Q: The target is the KfrA N-terminal DNA-binding domain-containing protein from Vibrio, possibly just one domain of it: MLTQDVSQELKDILEHLHAEGKEPTVALVKARLSTSVPMPALITTIKSWKSSNRVPKVEVAAKTESSVQDRIKQLEQEVADLTARLVAIEKKLAG

The starting design is a 94-residue minibinder: SNYEPLDEGAFERGARTAGRLLEKWIRRPTERVENRLLAQLDSMFAMFQRQGEFRLMEATIAVVDAVFGGDKRGARRAFRRLKRVFAEAWRRQN

Co-folded model of the target and the binder:
């Protein structure tokens, strides 16, 4: 199984957030990640950082064609949801 | 394409446990209670991920982040929103 070590990226993100005076959150860390990191790993990493300024070793599955397709489907669902909400709003405004 | 269907019973059981732990954490935010609360929220997040429910995943993250920030009122608000987002998703499919 191919894996990618994201520990340094996580450390860099957490150090940058600290330097900016921002509390680390799952939302902020996810927004800055270039890779998809599972939520259990994010929670563990943030807890470790807050308690001891340490980032544990974190490995994730290397990007594959199937993982890209999953991300595309996720984005398509988000677009569809936003579109439906927009149509509903436009309908209210027209009435 | 291989997402599990939305499961009202599993949500009700998970939300009951998370709600009880949240209120316990609000009364006394010990590390043990916080860890149990976060573990339950993580379990619910994993369920929503298998179901392809991205709004529910984001709503769950909001509860987690409020807990991390020590924001008791914010955690309660985020948890109520999570329950509302589930009710909306359930109605769309049923």
């Amino acid at each position: 199984m191919l894996t990618q070590d994201v520990s340094q990226e996580l450390k860099d993100i957490l150090e940058h957030l600290h330097a900016e005076g921002k509390e680390p959150t799952v939302a902020l860390v996810k927004a800055r990640l270039s890779t998809s990191v599972p939520m259990p790993a994010l929670i563990t990493t943030i807890k470790s950082w807050k308690s001891s300024n340490r980032v544990p070793k974190v490995e994730v599955a290397a990007k594959t064609e199937s993982s890209v397709q999953d991300r595309i489907k996720q984005l398509e669902q988000e677009v569809a949801d936003l579109t439906a909400r927009l149509v509903a709003i436009e309908k209210k405004l027209a009435g | 394409s291989n997402y599990e269907p939305l499961d009202e019973g599993a949500f009700e059981r998970g939300a009951r446990t998370a709600g009880r732990l949240l209120e316990k954490w609000i009364r006394r935010p010990t590390e043990r209670v916080e860890n149990r609360l976060l573990a339950q929220l993580d379990s619910m997040f994993a369920m929503f991920q298998r179901q392809g429910e991205f709004r529910l995943m984001e709503a769950t993250i909001a509860v987690v982040d409020a807990v991390f920030g020590g924001d008791k009122r914010g955690a309660r608000r985020a948890f109520r929103r999570l329950k509302r987002v589930f009710a909306e998703a359930w109605r769309r499919q049923n």

Where does it sit?

A: The binder's second and third helices cover a largely nonpolar target patch formed by V26, A27, M39, P40, I43 and I46, bordered by T25, K30, K47 and K50. The binder also reaches a helical stretch around target K73, Q74 and Q77. All structures and outcomes here are computed, not measured.

Q: What does D65W do in the binder's third helix?

A: It is predicted to bind far worse. Binder D65 rests against target T25 and V26 and hydrogen-bonds to the backbone of V26 and A27. These residues begin a helix, where exposed amides suit a carboxylate. Tryptophan cannot accept those bonds, which may be why the variant has no reliable placement.

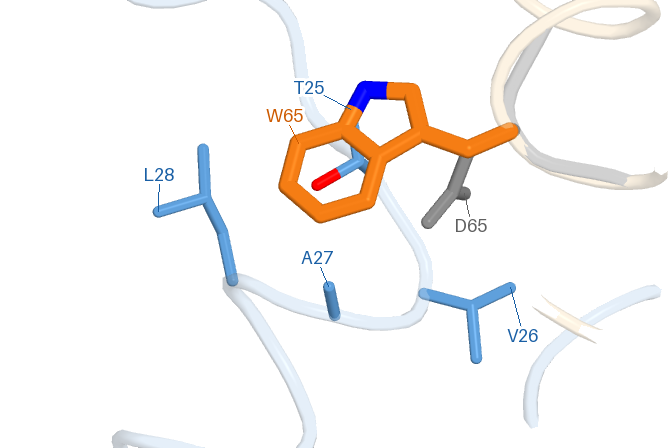
D65W is overlaid on the earlier pose, with the old side chain gray, the new one orange and target T25, V26, A27 and L28 blue. In every panel, a dashed line is a polar contact in that particular model; only those that persist from model to model count as bonds in the text.

Q: And D42F, in the second helix?

A: That edit is expected to hurt badly. Binder D42 lies against target P40 and I43, and with phenylalanine the docking becomes uncertain. Nonpolar neighbors might seem to invite a ring, but there may be too little room.

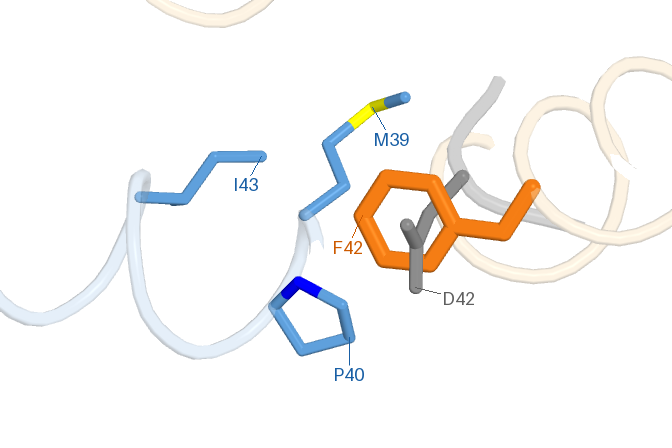
D42F is shown with target M39, P40 and I43.

Q: How does I61Y fare, in the third helix?

A: It is far less likely to bind, by the model, so the start remains the running best. Binder I61 fits against target V26, A27 and K30. No dependable arrangement emerges with tyrosine, whose long, rigid side chain probably fits that surface poorly.

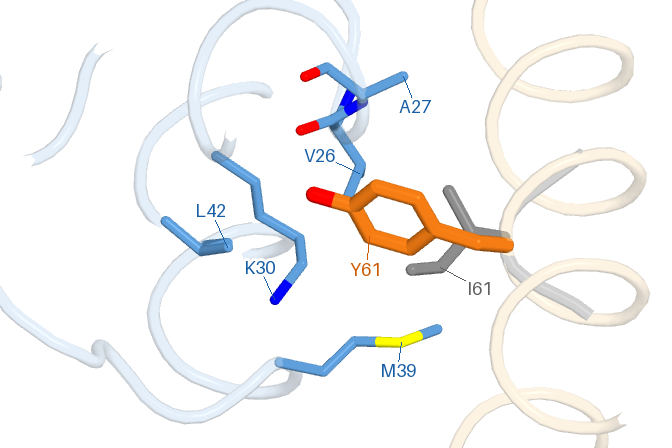
I61Y is overlaid on the earlier pose beside target V26, A27, K30 and M39.

Q: What about F45Y in the second helix together with E58N in the third?

A: This variant is predicted to bind better and becomes the running best. Binder Y45 leans on target M39, as phenylalanine did. Binder E58 had no stable partner, while N58 grazes target Q74 and E78. A more polar ring may help, as may removing a negative charge near target E78, but the effects cannot be separated.

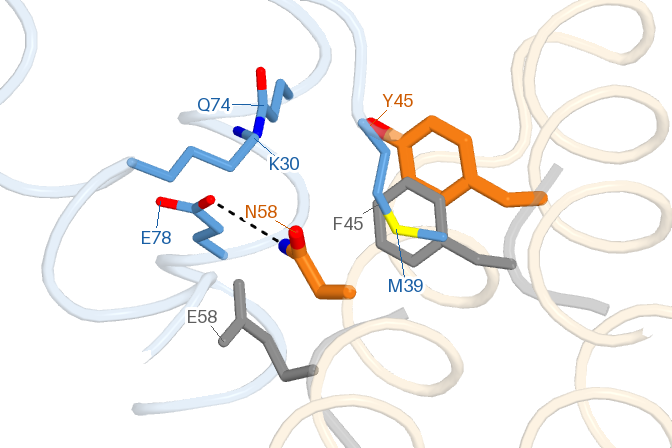
F45Y and E58N appear with target K30, M39, Q74 and E78.

Q: With both carried forward, what does R55A do in the third helix?

A: Predicted binding is about the same, and the edit is not kept. In the running best, binder R55 forms a salt bridge with target D81 and meets Q77 through packing and a backbone hydrogen bond. Alanine gives these up, so they apparently add little.

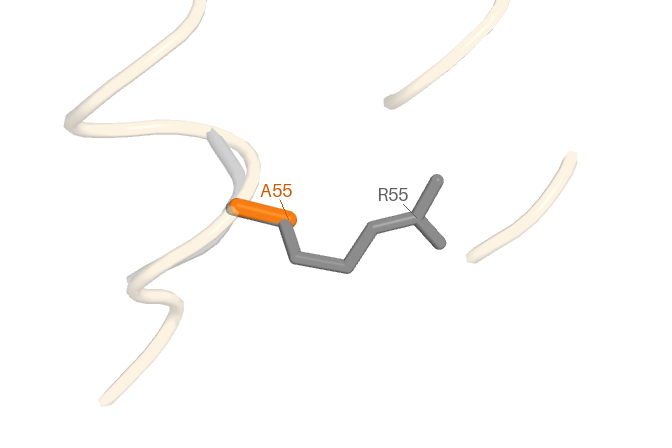
R55A is shown with the old binder overlaid on the new pose.

Q: And L41F, in the second helix?

A: It is about level by the score, so leucine stays. Either side chain only brushes target M39, suggesting a peripheral position.

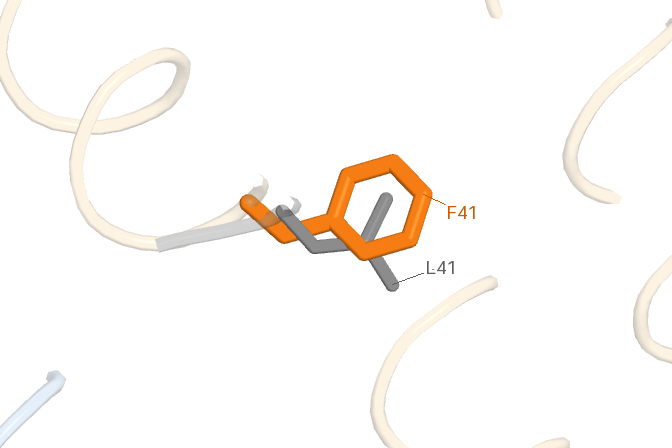
L41F is shown with no target residue near enough to draw.

Q: What happens with V64E, in the third helix?

A: It is predicted to bind much more weakly. Binder V64 nestles against target M39 and I43, whereas the glutamate variant cannot be placed with confidence. Burying a charge against these nonpolar side chains is the likely cost.

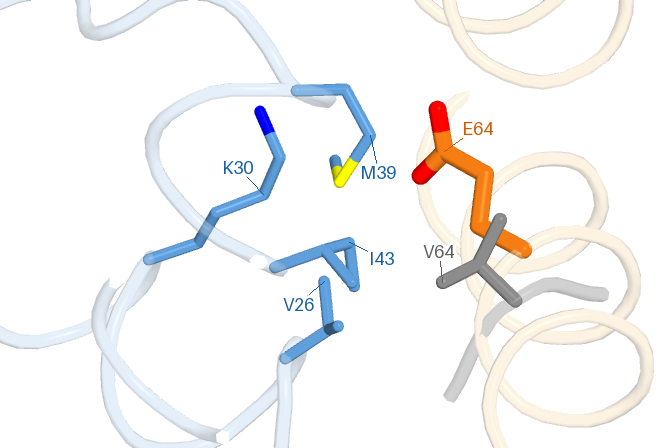
V64E appears among target V26, K30, M39 and I43.

Q: What about reversing a third-helix charge with R55E?

A: It is expected to make little difference and is left behind. Glutamate loses the arginine's contacts with target Q77 and D81, while binder I61 picks up target M39. With positive, neutral and negative residues faring alike, position 55 looks tolerant.

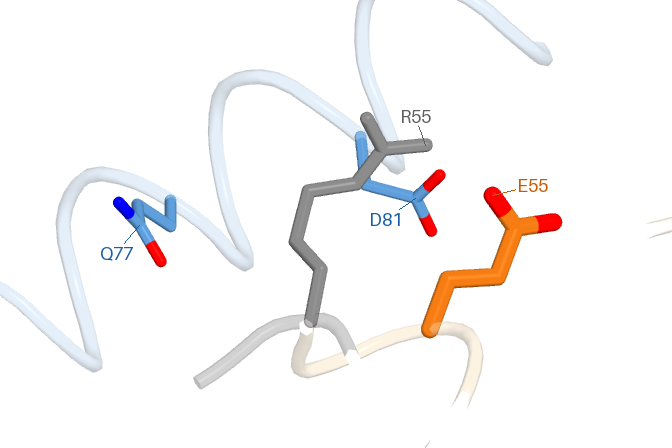
R55E is shown beside target Q77 and D81.

Q: How do D65Q and F68Y do together, both in the third helix?

A: The pair is far inferior by the score. Binder D65 bonds to the backbone of target V26 and A27, and binder F68 lies against target V26, I43, I46 and K47, with a backbone hydrogen bond to K50. The variant yields no trustworthy complex. Glutamine is longer and uncharged, and tyrosine brings a hydroxyl to a mostly nonpolar surface, so either could be responsible.

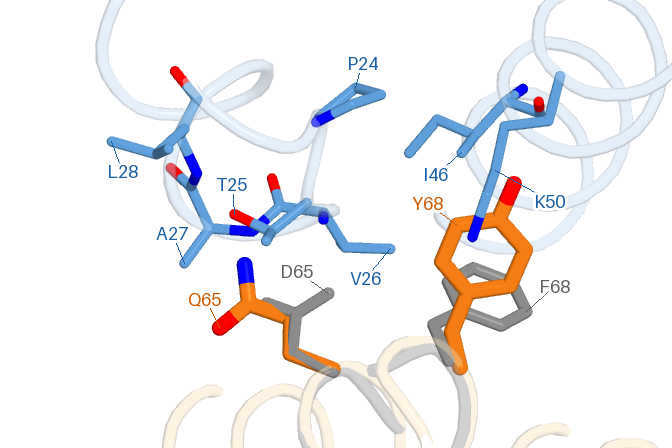
D65Q and F68Y are overlaid on the earlier pose near target T25, V26, A27, I46 and K50.

Q: And N58Y, in the same helix?

A: It is about as likely to bind, by the model, so N58 remains. Tyrosine loses the faint contact with target Q74 and E78 and finds no lasting replacement, which suggests that contact matters little.

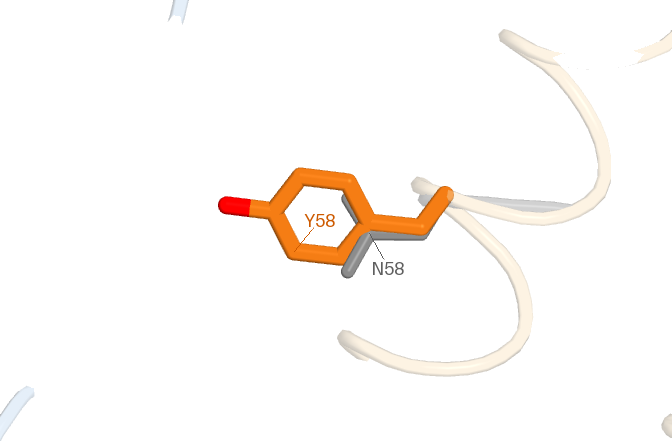
N58Y is shown with the old binder laid over the new pose.

Q: What does Y45Q do in the second helix?

A: It is predicted to bind more tightly and becomes the running best. Glutamine still lies against target M39, so that contact needs no ring. Elsewhere, binder Y3 gains packing with target K73, binder D42 with target M39, and binder G52 gains a backbone hydrogen bond to target Q77. A slimmer, flexible side chain may let the whole binder settle more closely.

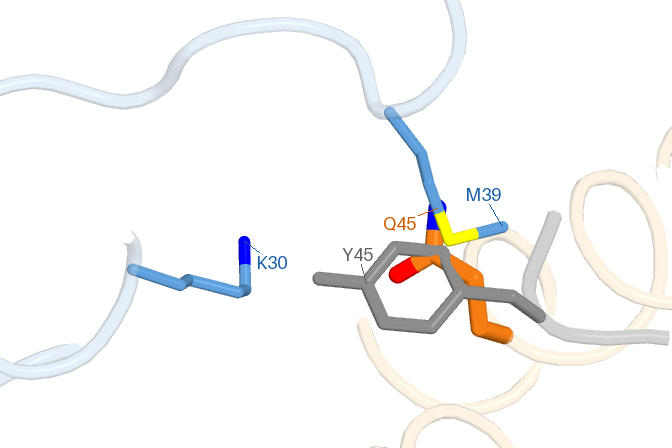
Y45Q appears with target K30 and M39.

Q: What about Y3L, in the binder's opening loop, with I61L in the third helix?

A: Together they are expected to hurt greatly. Binder Y3 hydrogen-bonds to target D70 and the backbone of Q69 and rests on K73, while binder I61 meets target V26, A27 and K30. The variant has no convincing placement. Leucine lacks tyrosine's hydroxyl and branches differently from isoleucine, but this variant alone cannot divide the blame.

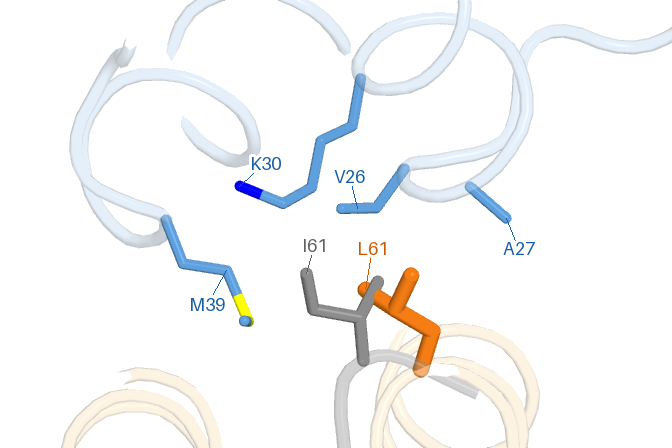
I61L is shown with target V26, A27, K30 and M39.

Q: How does F68W fare, in the third helix?

A: It is predicted to bind worse. Binder F68 now touches target I43, I46 and K47, and tryptophan keeps these and adds V26. The contacts do not explain the decline, though the larger ring may fit awkwardly.

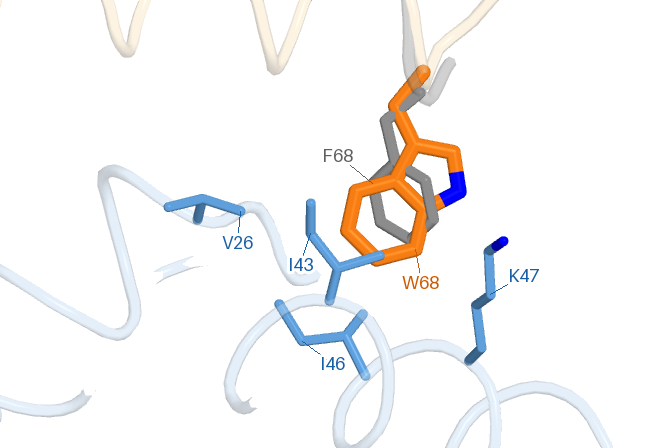
F68W appears beside target V26, I43, I46 and K47.

Q: And D65L, a turn earlier?

A: That variant is much less likely to bind, by the model. Leucine roughly resembles aspartate in shape but cannot accept hydrogen bonds from the backbone of target V26 and A27, and the docking again becomes unreliable. Taken with tryptophan and the paired glutamine edit, this points to a need for the short carboxylate itself.

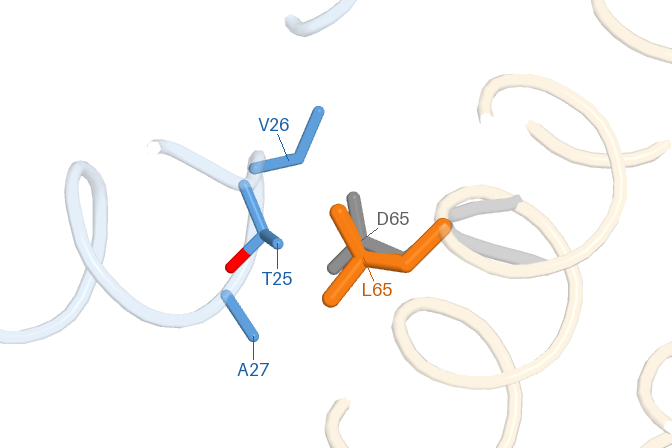
D65L is overlaid on the earlier pose next to target T25, V26 and A27.

Q: What if the loop edit Y3L comes with F54Q, in the third helix?

A: The variant is inferior by the score. Binder Y3 engages target Q69, D70 and K73, and binder F54 lies along target D70, K73 and Q74 with a backbone hydrogen bond to Q77. Neither replacement holds a stable contact. Binder G52 and M57 also lose target Q77 and K30, respectively, although binder E34 gains a salt bridge to target K47 and binder V64 reaches target I43. Since Y3L appears here with a milder loss, I61L probably contributed to the earlier, larger one.

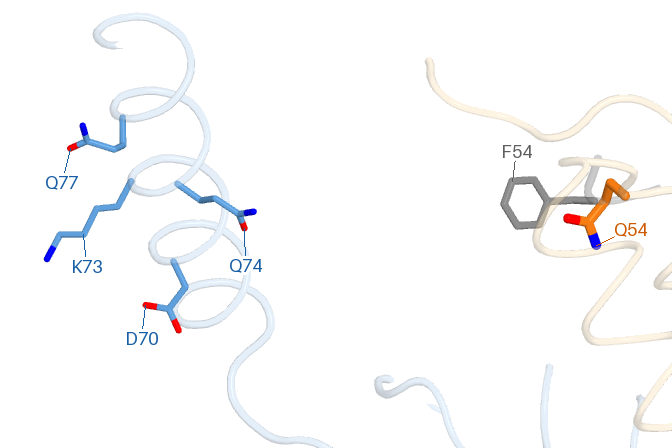
F54Q is shown with target D70, K73, Q74 and Q77.

Q: What does F54H do alone at that position?

A: It is predicted to bind more weakly. Histidine keeps phenylalanine's contacts and adds a hydrogen bond to the backbone of target D70. Binder N35 and V64 gain target K47 and I43, respectively, but binder G52 and M57 again lose their partners. Perhaps the smaller, more polar ring covers the carbon-rich parts of the target's side chains less well.

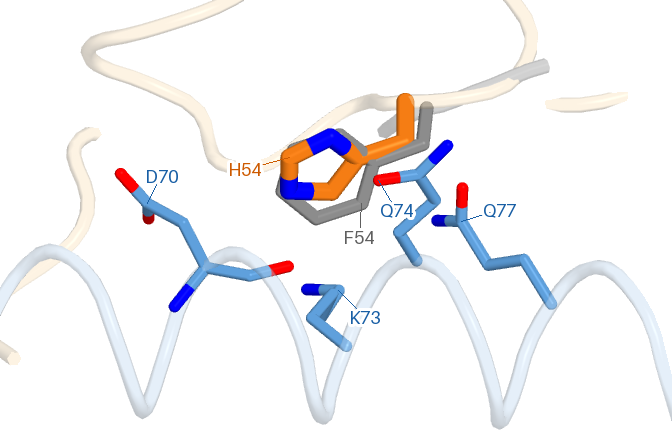
F54H appears with target D70, K73, Q74 and Q77.

Q: And F68M, further along the third helix?

A: It is expected to help and is carried forward. Methionine keeps phenylalanine's packing with target I43, I46 and K47, while binder E34 gains a salt bridge to target K47 and binder V64 gains target I43. Those gains also appear in an inferior variant, so they are unlikely to be the whole explanation. Given the tryptophan result, a flexible nonpolar chain may fit here better than a bulky ring.

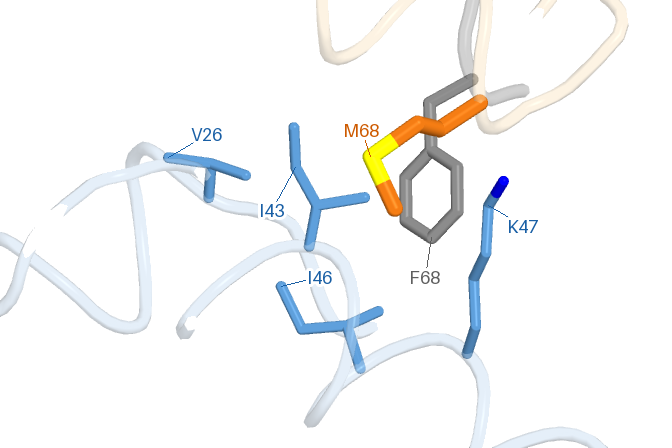
F68M is shown beside target V26, I43, I46 and K47.

Q: Which design is best overall?

A: The one carrying F45Q, E58N and F68M relative to the start, which it is predicted to outdo in binding by a large margin: SNYEPLDEGAFERGARTAGRLLEKWIRRPTERVENRLLAQLDSMQAMFQRQGEFRLMNATIAVVDAVMGGDKRGARRAFRRLKRVFAEAWRRQN

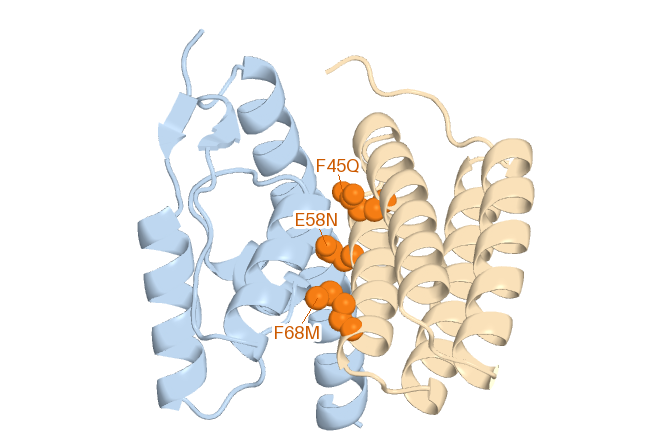
The whole final complex shows the target pale blue and the binder pale orange, with the side chains of F45Q, E58N and F68M as orange spheres.

Q: What does this target want from a binder?

A: The predictions favor aspartate at binder position 65, bonding to the backbone of target V26 and A27, amid closely fitted nonpolar side chains: isoleucine at 61, valine at 64 and methionine at 68. Beside target M39, they prefer binder D42 to phenylalanine and binder Q45 to tyrosine. Along the target's D70 to Q77 stretch, they favor binder F54 and possibly Y3, which is never edited alone. Binder positions 41, 55 and 58 look more forgiving.

The changes to avoid are replacing the binder's aspartate at 65, putting a charge at 64, making 54 polar, and adding bulk at 42, 61 or 68. Predicted binding here seems to depend more on fit than on extra contacts.